Mutating a nanobody against a carrot glyoxalase-like domain

The most distinctive residue of this site is an arginine on the target, a positive charge with a greasy leucine beside it in the sequence and acidic glutamates elsewhere on the same surface. A binder here must satisfy both charge and hydrophobic surface. The target is the glyoxalase At5g48480-like N-terminal domain-containing protein from Daucus carota subsp. sativus, and the binder is a nanobody. Every structure here was modelled, and every effect on binding is a computer's prediction, not a laboratory result.

Target sequence: MSTEGEKGHMNEMKRHIFVDEPYGCEAIEFYKAVFRAVEVNRVYKEIETDDEIKGSVRVVSCELQFCSSIIIVSELTPKSSMLNQKNVAPPRGGTMLVYAKDVESALDLAVRLGSSILKDGKFEKQIKDPYGYIWIIRTGGRAAVVGTSNPQGETKRQRIL
Starting nanobody sequence: QVQLVESGGGLVQAGGSLRLSCAASGITVSESIMAWYRQDPGKQRALVARILSNGTIQYDDSVKGRFTISRDNAKNTVHLQMNSLKPEDTAVYYCNAITIRDFDDYWGQGTQVTVSS

Binder residues are numbered sequentially along the chain, not by an antibody scheme. The arginine is the target's Arg112, and in the starting model the binder's Asp105, in CDR3, formed a salt bridge with it. Nearby, the binder's Phe103 and Ile98 met the target's Leu113, while Ser53 in CDR2 hydrogen-bonded to the target's Glu26. Each candidate below carried one or more mutations and was compared with the parent, the best design up to that point.

Candidate 1. The mutation F103D, in CDR3, is expected to reduce affinity greatly, so the starting design remained the parent. Phe103 had rested against the target's Glu29, Phe30 and Leu113. With Asp103 the model gave no reliable placement, so no new contacts can be read. A likely reason is that a small, charged side chain is a poor replacement for an aromatic ring beside Phe30 and Leu113.

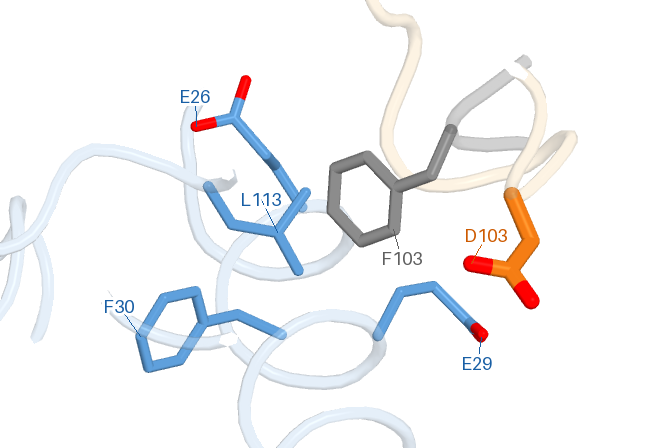
F103D in close-up, with the old side chain in gray, the new one in orange and the target's Glu26, Glu29, Phe30 and Leu113 in blue. The close-ups each come from a single predicted structure, whose polar contacts are dashed; a bond that most other predictions lack is treated as absent in the text.

Candidate 2. I100K, also in CDR3, is expected to reduce affinity by a large margin, and the parent stayed as it was. Ile100 had lain against the target's Glu26, and the lysine variant could not be placed dependably. The contacts do not explain this result: lysine's charge is opposite to that of Glu26, so charge alone might have suggested a gain.

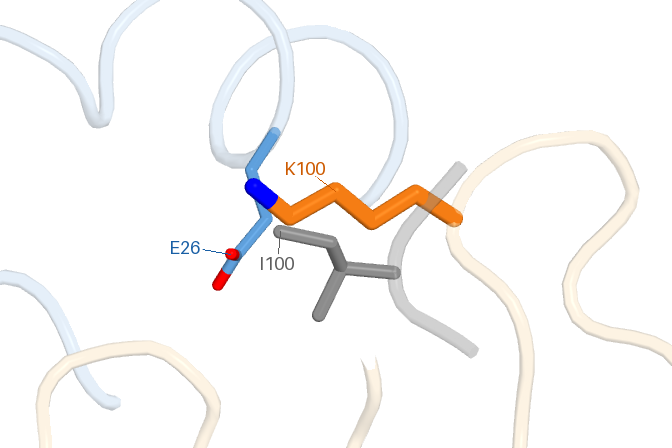
I100K in close-up, with the target's Glu26.

Candidate 3. S53A, in CDR2, is expected to reduce affinity, though less drastically, and was not carried forward. Ser53 had hydrogen-bonded to the target's Glu26. Ala53 lost that bond and made only slight contact with the target's Tyr23. The probable cause is the missing hydroxyl, since alanine's side chain cannot hydrogen-bond.

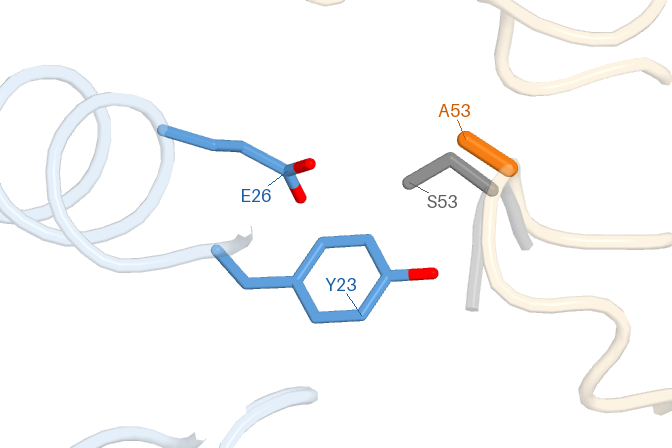
S53A in close-up, with the target's Tyr23 and Glu26.

Candidate 4. S53T, at the same CDR2 position, is expected to enhance affinity, and it became the new parent. Thr53 kept the hydrogen bond to the target's Glu26 and also rested against that residue. Threonine has serine's hydroxyl plus a methyl group, which may account for the added contact and the predicted gain.

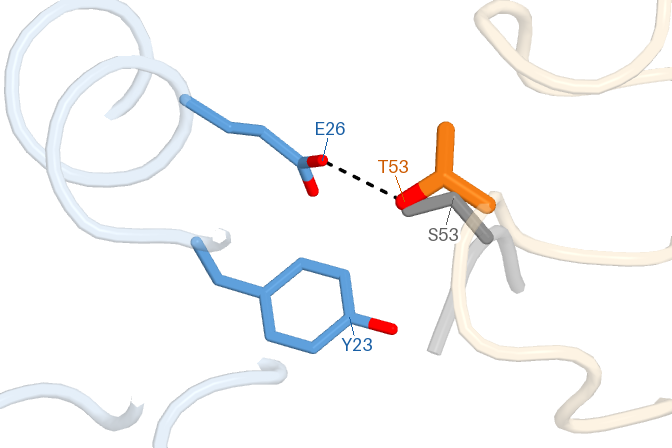
S53T in close-up, with the target's Tyr23 and Glu26.

Candidate 5. L52A in CDR2, combined with I100L and F103L in CDR3, is expected to reduce affinity severely, so the Thr53 parent was kept. In that parent, Leu52 touched the target's Gly114 and Pro130, Ile100 met Glu26, and Phe103 reached Glu29, Phe30, Ala33 and Leu113. None of the three replacements could be placed with any certainty. All three left a hydrophobic residue in place, but alanine is much smaller than leucine, which may have cost contact. The combination does not show which mutation did the harm.

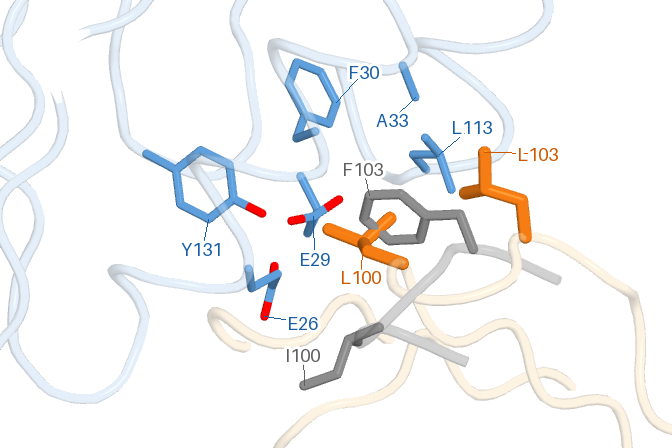
F103L and I100L in close-up, with the target's Glu26, Glu29, Phe30, Ala33, Leu113 and Tyr131.

Candidate 6. T53M, in CDR2, is expected to reduce affinity sharply, and the parent was unchanged. Thr53 had both hydrogen-bonded to the target's Glu26 and rested against it, whereas Met53 had no trustworthy modelled position. Methionine is longer and lacks the hydroxyl, so losing the polar partner of Glu26 is a reasonable suspect.

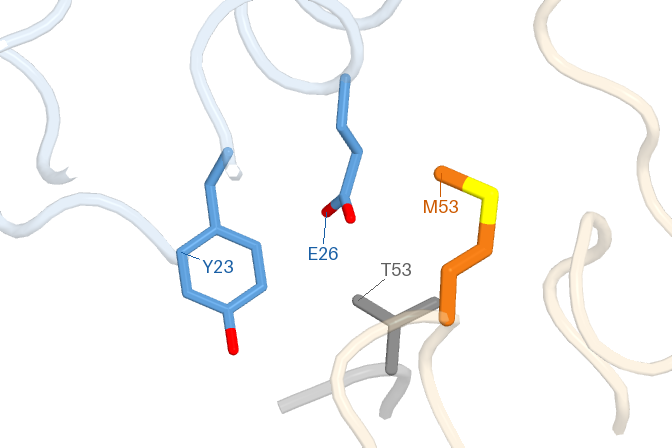
T53M in close-up, with the target's Tyr23 and Glu26.

Candidate 7. L52I in CDR2, with F103L and D105E in CDR3, is expected to reduce affinity by a wide margin, leaving the parent in place. The parent's Leu52 touched the target's Gly114 and Pro130, Phe103 covered Glu29, Phe30, Ala33 and Leu113, and Asp105 held the salt bridge with Arg112. The model settled on no dependable arrangement for the variant. These are conservative changes, and D105E even keeps the negative charge, so the contacts do not explain the size of the loss or assign it to one mutation.

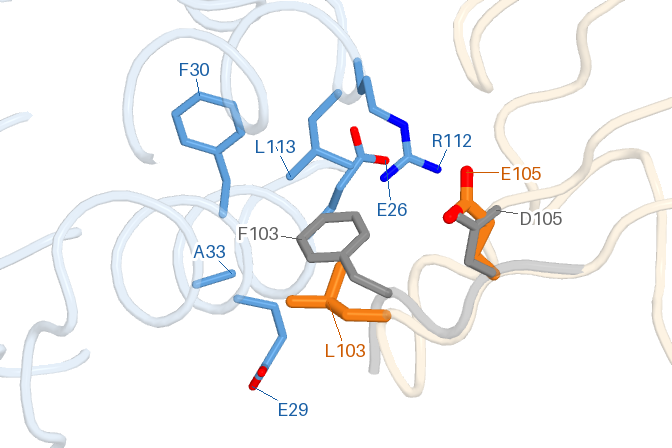
F103L and D105E in close-up, with the variant laid onto the earlier design's pose and the target's Glu26, Glu29, Phe30, Ala33, Arg112 and Leu113.

Candidate 8. I100V, in CDR3, is expected to enhance affinity and was carried forward, giving a parent with Thr53 and Val100. Both the old isoleucine and the new valine lay against the target's Glu26. Valine is slightly smaller and may simply fit better, but the unchanged contact does not prove it.

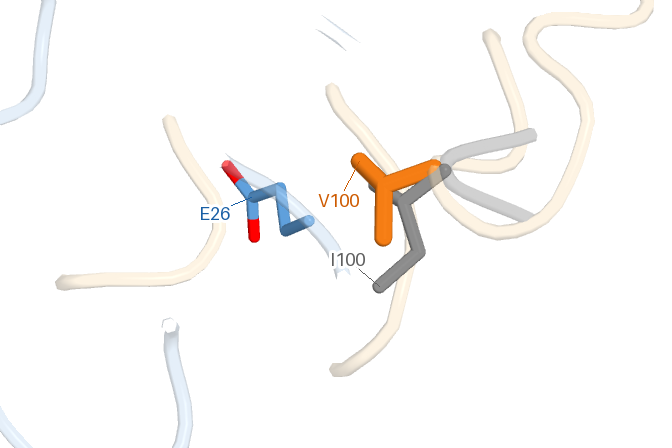
I100V in close-up, with the target's Glu26.

Candidate 9. N54F, in CDR2, is expected to reduce affinity greatly, so it was set aside. Asn54 had rested against the target's Tyr23. Phe54 kept that contact and added Pro130 and Tyr131. More contact therefore came with a worse prediction. The bulk of the ring may impose a cost elsewhere, but the contacts do not reveal one.

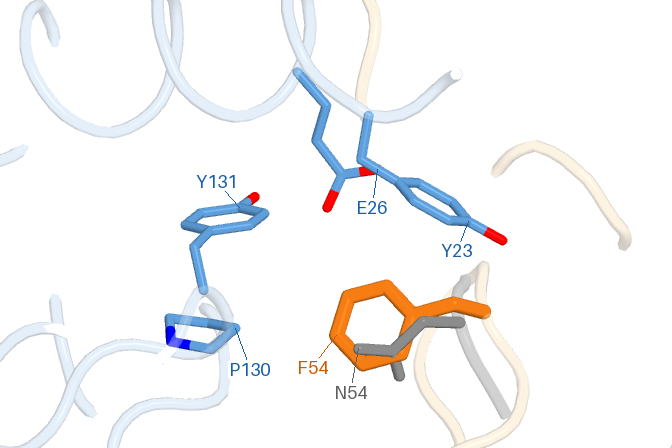
N54F in close-up, with the target's Tyr23, Glu26, Pro130 and Tyr131.

Candidate 10. F103D, now tried in the parent carrying Thr53 and Val100, is again expected to reduce affinity greatly, and that parent stood. Phe103 had met the target's Glu29, Phe30, Ala33 and Leu113, and the aspartate version once more lacked a credible pose. The earlier inference still fits: a charged side chain is badly matched to the hydrophobic residues here.

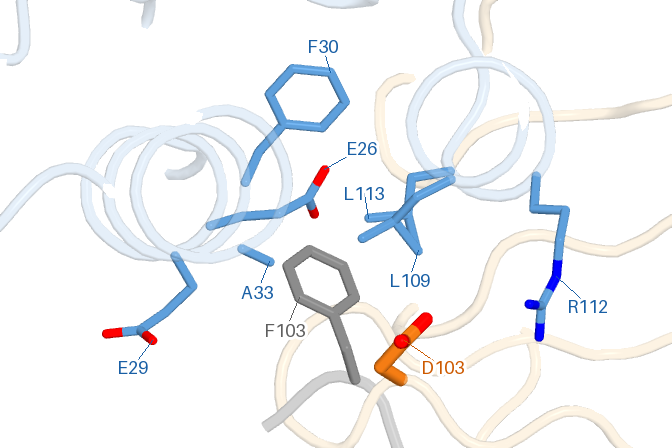
F103D in the later parent, with the target's Glu26, Glu29, Phe30, Ala33, Leu109, Arg112 and Leu113.

Candidate 11. Q58T, in CDR2, is expected to reduce affinity, and the parent was retained. Gln58 had used its side chain to hydrogen-bond to the backbone of the target's Gly114. Thr58 held no lasting contact with the target. Threonine is also polar but shorter, so it probably cannot reach as far.

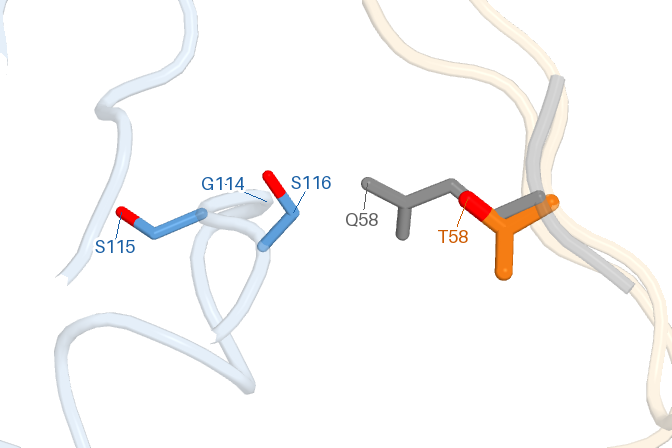
Q58T in close-up, with the target's Gly114, Ser115 and Ser116.

Candidate 12. R101I, F103L and D105E, all in CDR3, are together expected to enhance affinity, and all three entered the new parent alongside Thr53 and Val100. Arg101 had made only marginal contact with the target's Glu29, while Ile101 lay against Cys25 and Glu26. Leu103 kept Glu29 and Leu113 but gave up Phe30 and Ala33, and Glu105 preserved the salt bridge with Arg112. The new hydrophobic contact at 101 may help, but the three were not tested separately. F103L and D105E had also appeared in candidate 7, though with L52I and in a different parent.

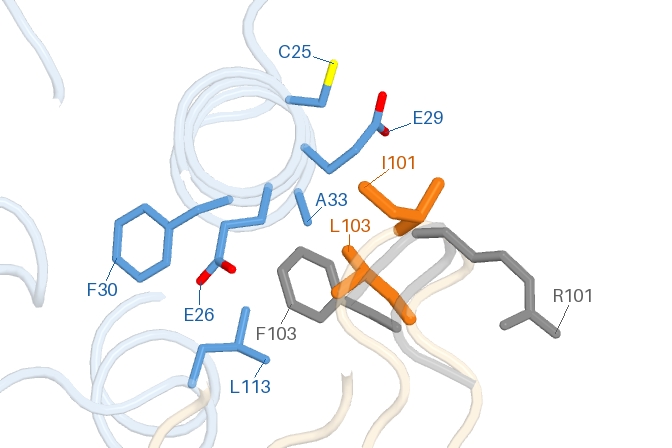
F103L and R101I in close-up, with the target's Cys25, Glu26, Glu29, Phe30, Ala33 and Leu113.

Candidate 13. N54V in CDR2, with I98L and D104P in CDR3, is expected to reduce affinity, so none of the three was kept. Val54 touched the target's Tyr23, as Asn54 had, and also Tyr131. Leu98 matched Ile98 in meeting Arg112 and Leu113, and position 104 had no steady target contact before or after. Elsewhere, Arg50 exchanged its packing against Arg112 for a hydrogen bond to that residue's backbone, Leu52 gained Pro130, and the backbone of Thr53 hydrogen-bonded to Tyr23. Ile101, however, lost both Cys25 and Glu26, which may underlie the decline.

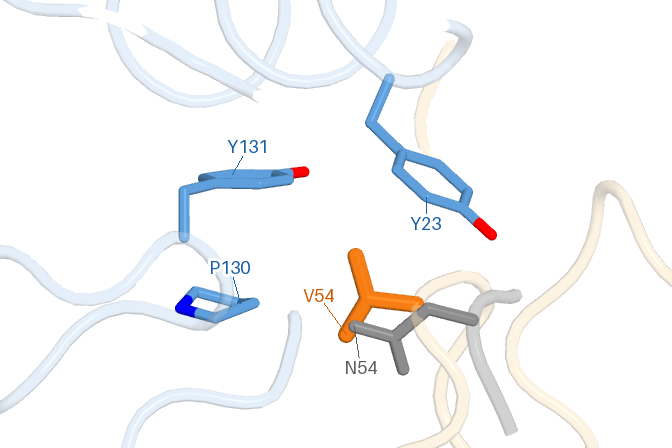
N54V in close-up, with the target's Tyr23, Pro130 and Tyr131.

Candidate 14. R50K, in CDR2, is expected to leave affinity about the same, and the parent was not replaced. Arg50 had hydrogen-bonded to the backbone of the target's Val111 and rested against Arg112. Lys50 hydrogen-bonded to the backbone of both residues, and Leu52 gained contact with Pro130. Both side chains are long and positively charged, which plausibly explains the near-equivalence.

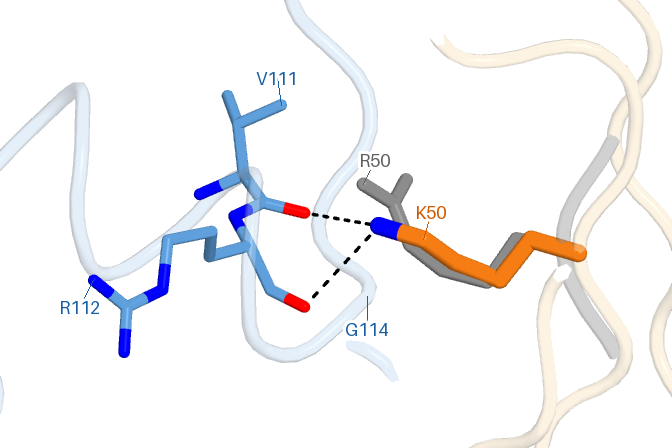
R50K in close-up, with the target's Val111, Arg112 and Gly114.

Candidate 15. L103E, in CDR3, is expected to reduce affinity very substantially, and the parent held. Leu103 had rested against the target's Glu29 and Leu113, but no believable pose emerged for Glu103. Placing a negative charge near Glu29, which is also negative, is a likely source of trouble.

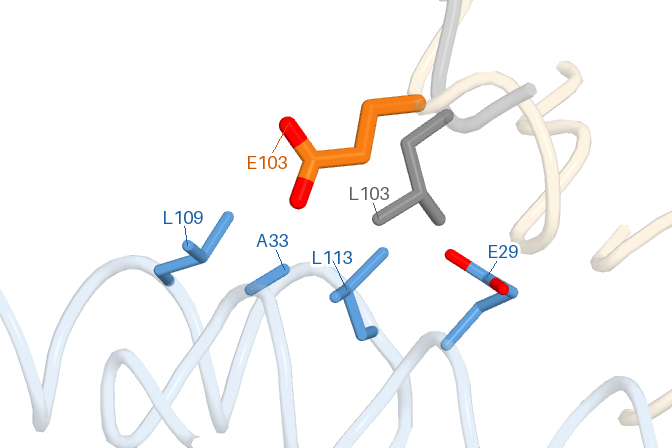
L103E in close-up, with the target's Glu29, Ala33, Leu109 and Leu113.

Candidate 16. S32Y in CDR1, N54V in CDR2 and I98L in CDR3 are together expected to make little difference to affinity, so the parent was kept. Neither Ser32 nor Tyr32 had a steady target contact. Val54 again met the target's Tyr23 and Tyr131, and Leu98 again met Arg112 and Leu113. Arg50 swapped its packing against Arg112 for a hydrogen bond to that residue's backbone and also touched Gly114. Leu52 gained Pro130, while Leu103 lost Glu29. These gains and losses may roughly cancel.

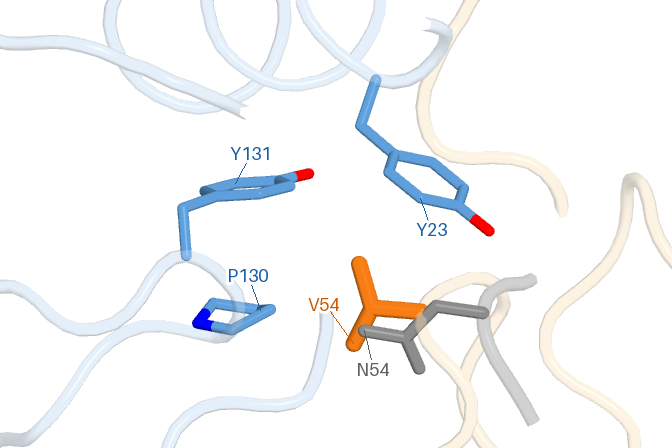
N54V in close-up, with the target's Tyr23, Pro130 and Tyr131.

The best design overall was therefore the parent established by candidate 12. It carries S53T, I100V, R101I, F103L and D105E, and is expected to bind with far greater affinity than the starting nanobody. Its interface was modelled with confidence, but whether it binds in reality is unknown.

Final nanobody sequence: QVQLVESGGGLVQAGGSLRLSCAASGITVSESIMAWYRQDPGKQRALVARILTNGTIQYDDSVKGRFTISRDNAKNTVHLQMNSLKPEDTAVYYCNAITVIDLDEYWGQGTQVTVSS

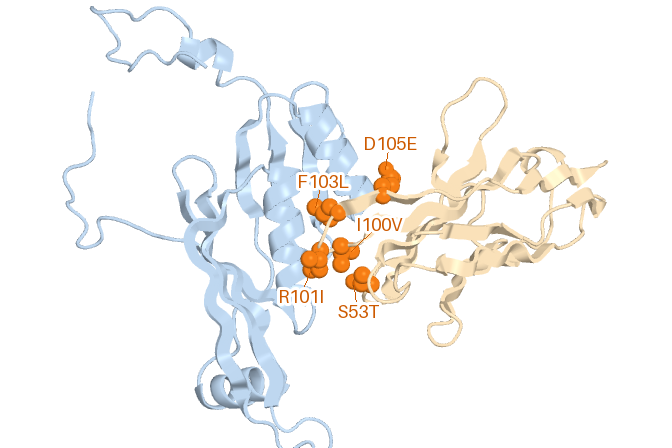
The whole final complex, with the target in pale blue, the binder in pale orange and the side chains that differ from the start as orange spheres.

What does this target want from a binder? The predictions favor a small residue with a hydroxyl at binder position 53, facing the target's Glu26: threonine did better than serine, while alanine and methionine did worse. Position 103 calls for an uncharged, hydrophobic side chain near Leu113. Aspartate and glutamate both failed there, while leucine succeeded only as part of a group and so is not proven better than phenylalanine. At position 100, valine was favored over isoleucine, and lysine is best avoided.

An acid at 105 suits Arg112, and both aspartate and glutamate formed the salt bridge, though their separate merits were never isolated. Isoleucine at 101 adds contact with Cys25 and Glu26, but its share of the gain is likewise unresolved. At 50, a long, positively charged residue serves, whether arginine or lysine. At 58, glutamine's reach to the backbone of Gly114 is worth keeping. At 54, asparagine is the safe choice: phenylalanine was strongly disfavored, and valine brought no gain in either combination. Leu52 is also best left alone for now, since its replacements appeared only in groups that failed. The broader lesson is that extra contacts do not guarantee a better prediction, so each mutation should be judged by its whole effect.